# Side-chain substitutions in a nanobody designed against an ArnR1-like winged helix-turn-helix domain

The target was an archaeal ArnR1-like winged helix-turn-helix domain-containing protein.

Target sequence: MKVPQEKQKYRSKGRIFADILKAVQDEGKARTTHILYKSNLSHDRLSKYLINLEESGLLVRTEDGEKVLYEITDKGQRFIAEFKRMEAFADAFGLDI

Starting nanobody (VHH, numbered sequentially): EVQLVESGGGLVQPGGSLRLSCTTSTSLLDILLAGWYRQAPGKQRELVASIISSGKTAYADSMKGRFTISRDNARNTVFLEMNNLTTEDTAVYYCNAFILPPDLTLPEYWGQGTQVTVSS

Computed backbone of the complex, before any changes:
Amino acid sequence: MKVPQEKQKYRSKGRIFADILKAVQDEGKARTTHILYKSNLSHDRLSKYLINLEESGLLVRTEDGEKVLYEITDKGQRFIAEFKRMEAFADAFGLDI
Amino acid sequence: EVQLVESGGGLVQPGGSLRLSCTTSTSLLDILLAGWYRQAPGKQRELVASIISSGKTAYADSMKGRFTISRDNARNTVFLEMNNLTTEDTAVYYCNAFILPPDLTLPEYWGQGTQVTVSS
Repeated sequence: MKVPQEKQKYRSKGRIFADILKAVQDEGKARTTHILYKSNLSHDRLSKYLINLEESGLLVRTEDGEKVLYEITDKGQRFIAEFKRMEAFADAFGLDI
Repeated sequence: EVQLVESGGGLVQPGGSLRLSCTTSTSLLDILLAGWYRQAPGKQRELVASIISSGKTAYADSMKGRFTISRDNARNTVFLEMNNLTTEDTAVYYCNAFILPPDLTLPEYWGQGTQVTVSS
């Protein structure tokens, strides 16, 4: 199945972080390939964002043999909640962040 | 700590114009959502205008056509241009922003406000 044209749609950096964190949260423990599919990013871009999110404490990366898994932290959950609040506020004025 | 500092308020005659400035201590590239609000004596604080990181803007219906929000990333400043002012525009005007700092918290900040008075 072809990837929708919307894969390339512009997103703010905050939206990209929220999308990645939501993908991980929904899985509980997420493989990089799952996040890649859900976040609609290239591998190179996702790798940079995952490093940033891990270093900032929003995700925890674990290795189990050759498997790499990510889990959302409390800080990551707070980011999603605050982004949703900001999104709802902006949406009331017709702005899509 | 991020600071938002409003300036450009003052006394102006009806029909006049003012430009308010909100200078931030952080890069505007780190701001996801910014806005101007106002509060007249005895009234609730109300939205005037908002701008998002993409540059898209929105205005309260009563402000359309008279007020313009914009930003200058080089000066770390968000502007509100106000034209055709009336006494009903008299209020304290506040700047607000949601920031995406390097530590990826998502704090919301408010300025202390700048007084706009429209009087003959």

Binding was not measured, and all structures and effects described here were computed.

## CDR1 and neighbouring loops

Design 1 introduced L33->N into the starting nanobody, which served as the template, and predicted affinity decreased sharply. The CDR1 leucine had rested against target M86, F89 and A90, whereas the variant could not be placed reliably. A polar amide was probably a poor partner for this nonpolar stretch of helix.

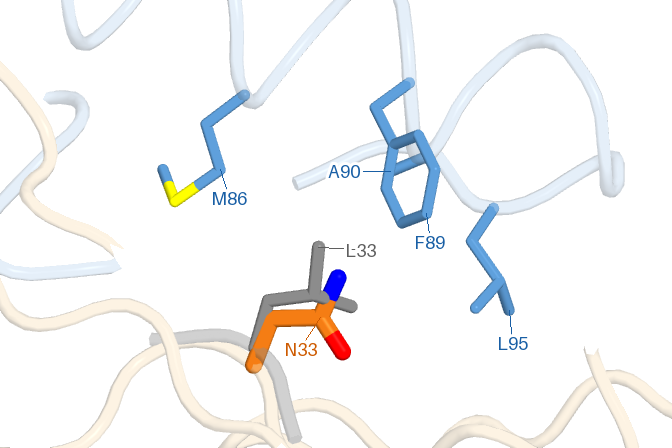
L33->N overlaid on the template pose near target M86, F89, A90 and L95, with the old side chain gray, the new one orange and target residues blue. The close-ups each come from a single predicted structure, whose polar contacts are dashed; the text goes by what most predictions agree on, which may be fewer bonds.

Design 2 combined L32->F in CDR1 with L104->A and T105->Q in CDR3, a set predicted to be very harmful. In the template, L32 had contacted target G14, F83 and M86, L104 had covered target F17, S56 and L58, and T105 had only grazed target K75. No dependable binding mode emerged. Crowding at position 32 or lost nonpolar surface at 104 could have been responsible, but the effects were not separable.

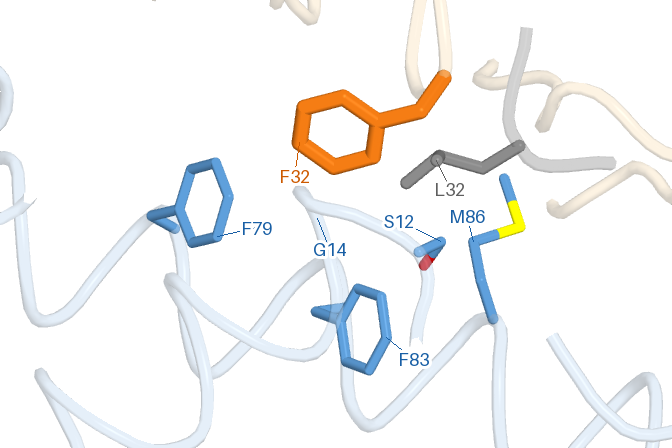
L32->F with target S12, G14, F79, F83 and M86.

With D30->E in CDR1 and S54->D and K56->R in CDR2, predicted affinity increased, and design 3 became the template. Positions 30 and 54 had lacked stable contacts; E30 now brushed target K13 and D54 lay against target Y10. Where K56 had skimmed target L95, arginine donated a hydrogen bond to the backbone of target D96. Binder F98 also gained target F89, while binder L32 lost target G14 and F83. Greater reach at the rim may have helped, although no substitution could be credited alone.

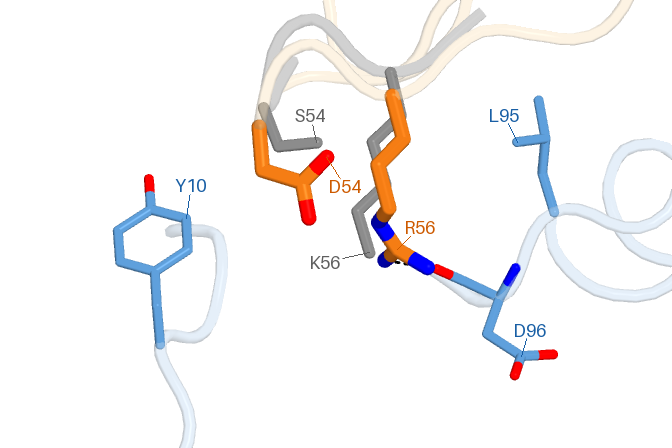
K56->R and S54->D with target Y10, L95 and D96.

## CDR3 and CDR1 against the target helices

The substitutions L32->I, L106->F and E108->D in design 4 lowered predicted affinity substantially. I32 kept the contact with target M86, and in CDR3, F106 added M86 to the target F79, E82 and F83 already touched by leucine. However, the salt bridge from binder E108 to target R85 disappeared, as did the contact of binder L33 with target I97. Aspartate, one methylene shorter, may have been unable to reach the arginine, though it was not tested separately.

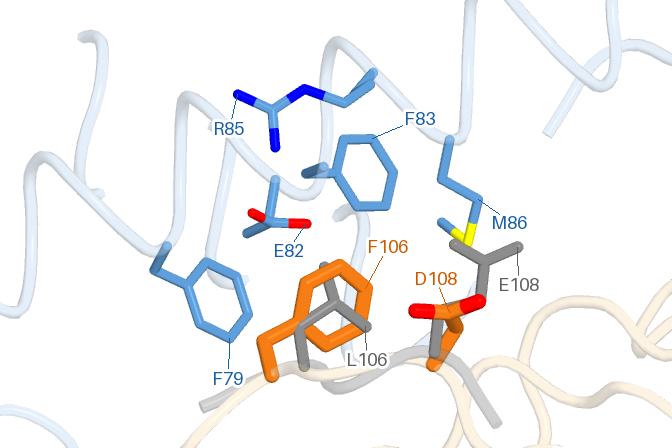
L106->F and E108->D with target F79, E82, F83, R85 and M86.

On its own, the CDR3 substitution F98->L (design 5) was predicted to be highly harmful. Phenylalanine had spanned target R85, M86 and F89, and the leucine variant gave no credible complex. Hydrophobicity alone thus seemed insufficient here, with the broad, flat ring probably needed to cover the helix surface.

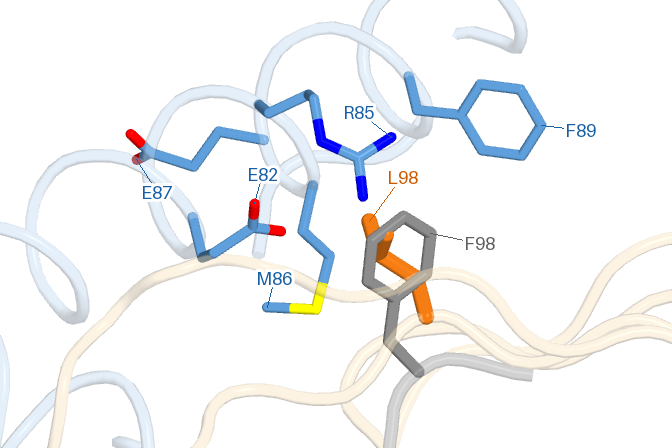
F98->L overlaid on the template pose, with target E82, R85, M86, E87 and F89.

Design 6 carried L32->A, R56->K and D103->S, and its predicted affinity fell steeply. The nanobody shifted on the target. A32 left target M86 and only skimmed target I97, K56 lay on target L95 without the hydrogen bond to D96, and S103 in CDR3 lost the backbone hydrogen bond that D103 had made with target K75. Binder L47, L100 and L104 found additional partners, while L33 and F98 lost some. Several anchors were probably weakened together.

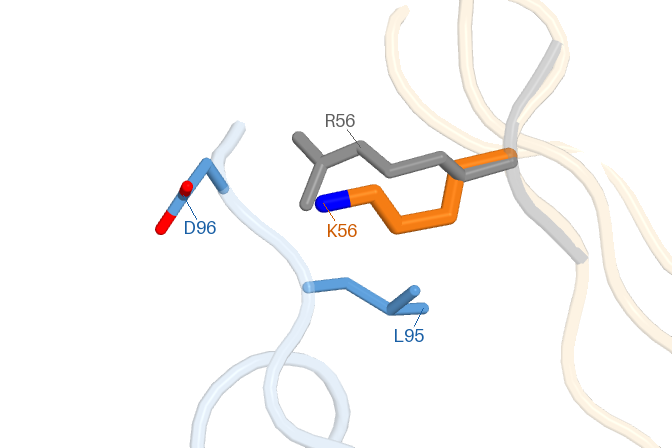
R56->K with target L95 and D96, the template being overlaid on the new pose.

In design 7, L32->N, L106->M and E108->Y together were predicted to be strongly harmful. The variant had no reliable placement. It put a polar group where leucine had met target M86, exchanged the branched side chain on target F79, E82 and F83 for a flexible one, and removed the charge paired with target R85. Any of these could have contributed.

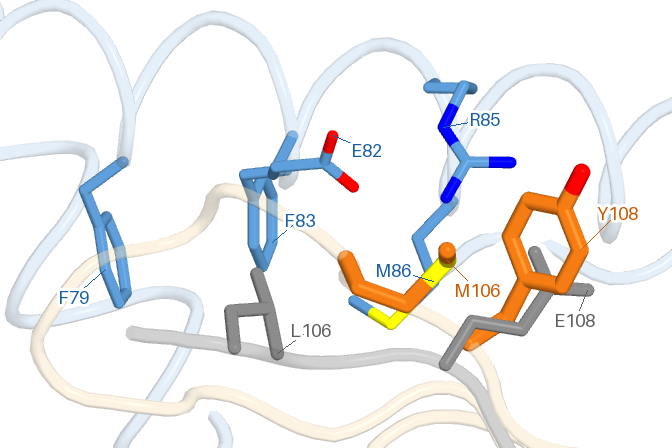
L106->M and E108->Y overlaid on the template pose, with target F79, E82, F83, R85 and M86.

Design 8 contained only L106->Y, which caused a large decrease in predicted affinity. Tyrosine held no stable contact where leucine had fitted against target F79, E82 and F83, suggesting that the site accommodated a long, hydroxyl-bearing ring poorly. New contacts of binder E30 with target S12 and K13, and of binder L32 with target G14, did not compensate.

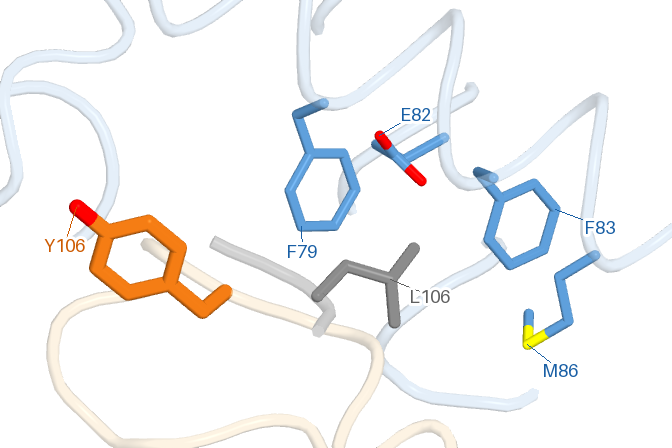
L106->Y with target F79, E82, F83 and M86.

## Loop margins and the surface around target E82

The CDR1 substitution L28->V was predicted to be helpful, and design 9 replaced the template. Neither residue touched the target consistently. Nearby binder E30, however, settled against target S12 and K13 and formed a hydrogen bond to the K13 backbone. Valine may have acted indirectly through loop shape, although similar E30 contacts in design 8 showed that these did not guarantee a gain.

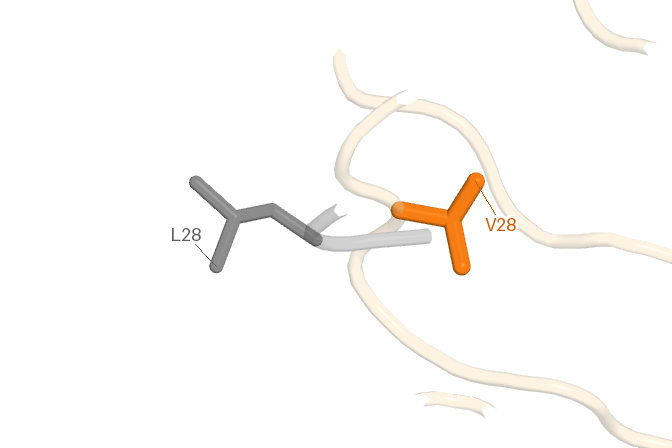
L28->V, with no target residue near enough to be drawn.

Predicted affinity was essentially unchanged by S50->N in CDR2 (design 10), so serine was retained. It had lightly touched target F93 and L95, and asparagine lay more fully against F93. A small polar residue appeared to be tolerated here, but the closer contact brought no clear benefit.

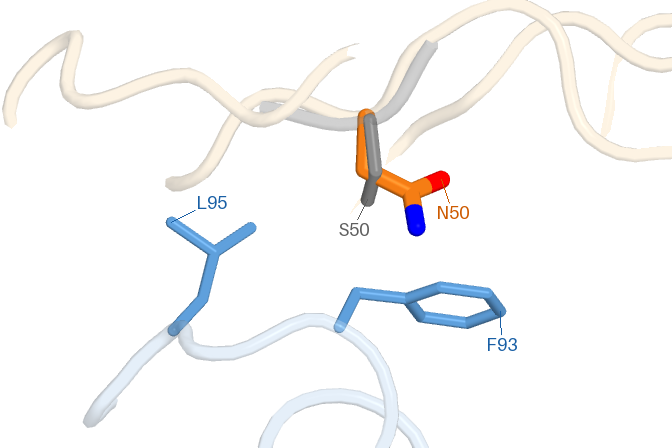
S50->N with target F93 and L95.

For L106->E (design 11), the model predicted a large loss of affinity. Glutamate gave up the leucine's packing against target F79, E82 and F83 and brought a negative charge close to target E82. Repulsion probably compounded the loss of nonpolar contact. Binder L100 gained target G14 and binder P107 gained target E82, while binder L33 lost target I97.

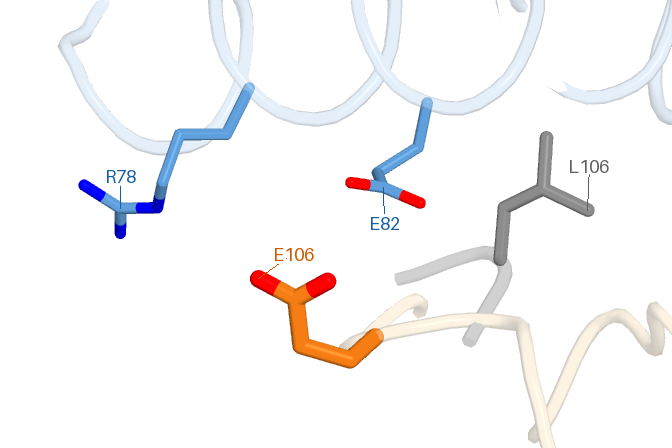
L106->E with target R78 and E82, the template being overlaid on the new pose.

## Nonpolar contacts of CDR2 and CDR3

Design 12 joined T57->Q and A58->N in CDR2 with L104->N, and predicted affinity dropped markedly. T57 had been marginally in contact with target L95, A58 had sat against target F93 and L95, and L104 had occupied a patch formed by target F17, L53, S56 and L58. The model found no convincing complex. Amides at the largely nonpolar sites of positions 58 and 104 would have been costly to bury, a plausible but unisolated cause.

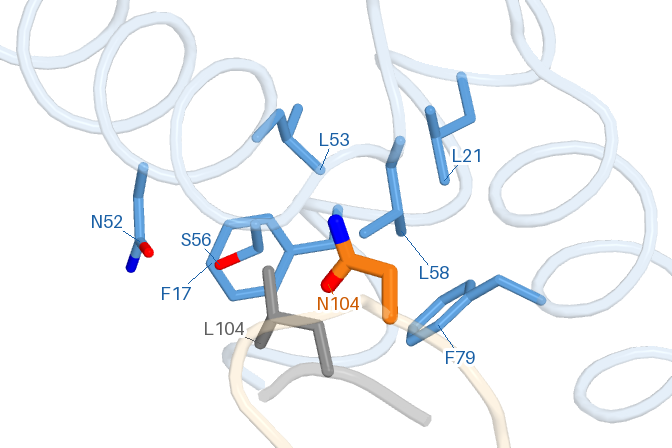
L104->N overlaid on the template pose, with target F17, L21, N52, L53, S56, L58 and F79.

I52->R, L100->R and L106->Y, combined in design 13, were predicted to be severely harmful, and the binding mode became uncertain. In the template, I52 of CDR2 had contacted target L95 and I97, and L100 of CDR3 had contacted target K13, F17 and F79. Arginine would have brought charge into both sites, at position 100 beside a target lysine. Because L106->Y alone had already carried a large penalty, the cost of either arginine remained unknown.

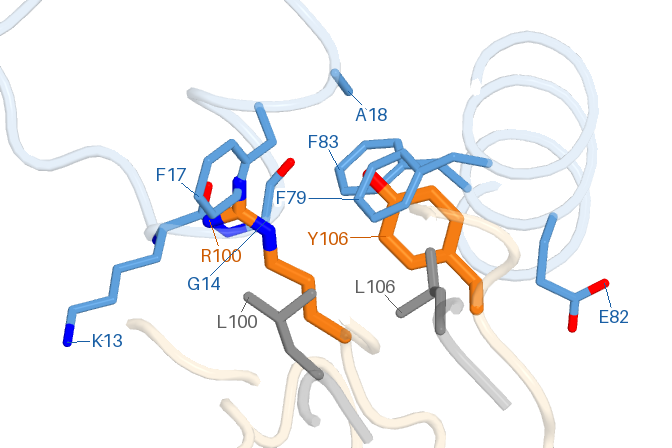
L106->Y and L100->R overlaid on the template pose, with target K13, G14, F17, A18, F79, E82 and F83.

Design 14 comprised I52->L, F98->R and L106->E; predicted affinity again decreased greatly. No trustworthy pose was obtained. Arginine at position 98 would have replaced the aromatic ring with a positive charge beside target R85, and L106->E had been unfavorable alone. Little could therefore be inferred about the conservative exchange at position 52, facing target L95 and I97.

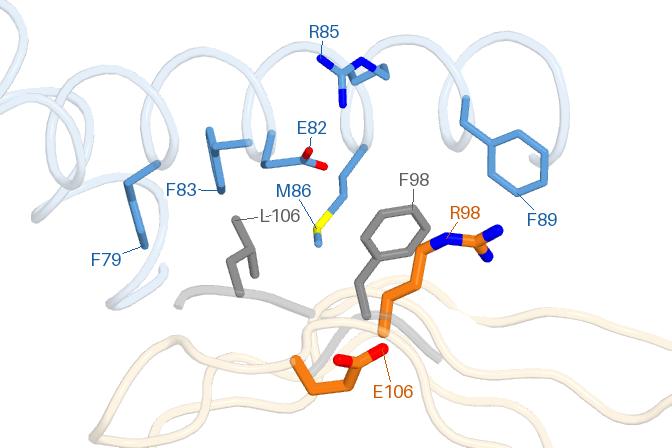
F98->R and L106->E with target F79, E82, F83, R85, M86 and F89.

## The rim at CDR2 and CDR3

S50->W, in design 15, was predicted to be harmful. Tryptophan packed against target F93, as asparagine had, while serine's light contact with target L95 was no longer seen. The contacts did not explain the decrease, although a bulky indole may have crowded a position that accepted smaller residues.

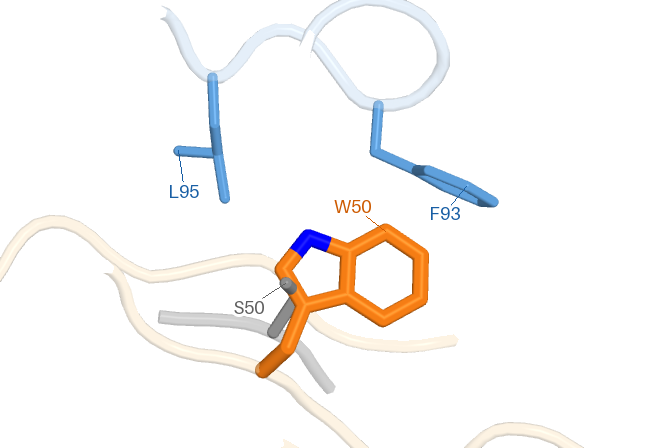
S50->W with target F93 and L95.

Design 16 introduced S53->V in CDR2, a substitution predicted to be harmless but of no clear benefit. Serine had grazed target Y10 and S12, whereas valine rested on S12. Added nonpolar surface probably offered little against this polar loop residue, and the template was kept.

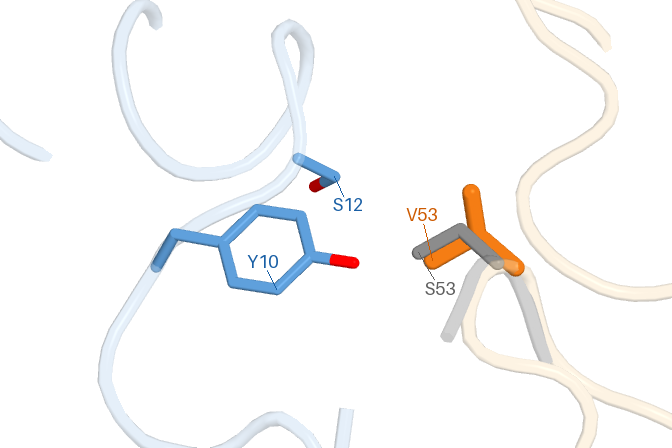
S53->V with target Y10 and S12.

With P107->S in CDR3 (design 17), predicted affinity increased, and the substitution was retained. Proline had made no lasting contact, and serine only brushed target E82. Binder L104 additionally reached target N52, while binder L33 lost target I97. These small changes did not readily account for the gain; releasing proline's backbone constraint may have let the loop seat better.

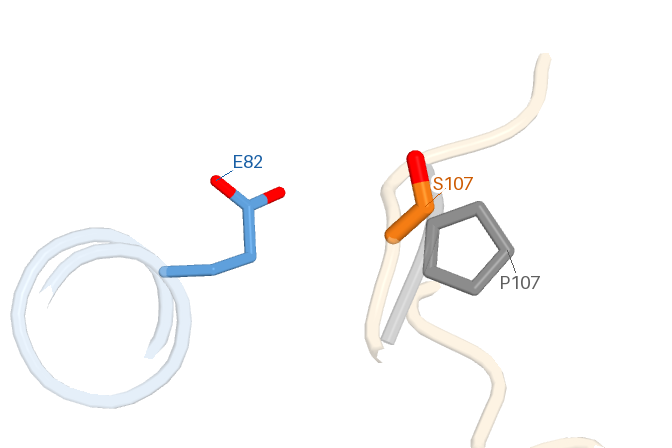
P107->S with target E82.

## The interface as a whole

Design 17 was the best overall, carrying L28->V, D30->E, S54->D, K56->R and P107->S. Its interface was modelled with confidence, and its predicted affinity was far higher than that of the starting nanobody.

Final sequence: EVQLVESGGGLVQPGGSLRLSCTTSTSVLEILLAGWYRQAPGKQRELVASIISDGRTAYADSMKGRFTISRDNARNTVFLEMNNLTTEDTAVYYCNAFILPPDLTLSEYWGQGTQVTVSS

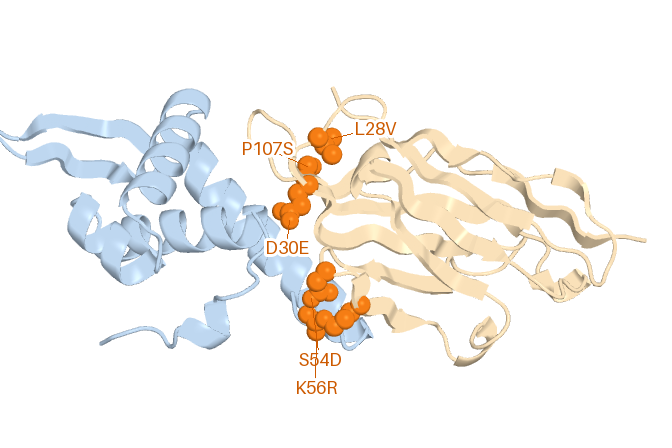
The final complex, with the target pale blue, the nanobody pale orange and side chains differing from the start shown as orange spheres.

The predictions favored a closely fitted nonpolar core. Single substitutions gave the clearest support to binder L33 against target M86 and A90, an aromatic ring at binder position 98 across target R85, M86 and F89, and binder L106 against target F79, E82 and F83. Binder L32, L100 and L104 extended this core toward target G14 and F17, while binder I52 and A58 covered target F93, L95 and I97 between them. These positions were varied only in combinations, so their preference for nonpolar side chains was less certain. Framework Y37 and L47 of the binder, never varied, also met target F93.

Around the core, the favored design used polar residues with suitable reach: binder E30 to the backbone of target K13 and G14, R56 to target D96, D103 to target K75, and E108 to target R85. The predictions argued against polar or charged groups in the core, particularly an acid beside target E82, and against leucine at binder position 98, tyrosine at 106 or tryptophan at 50. All predicted gains came from positions with little or no initial contact, which favored preserving the core and adjusting the loops around it.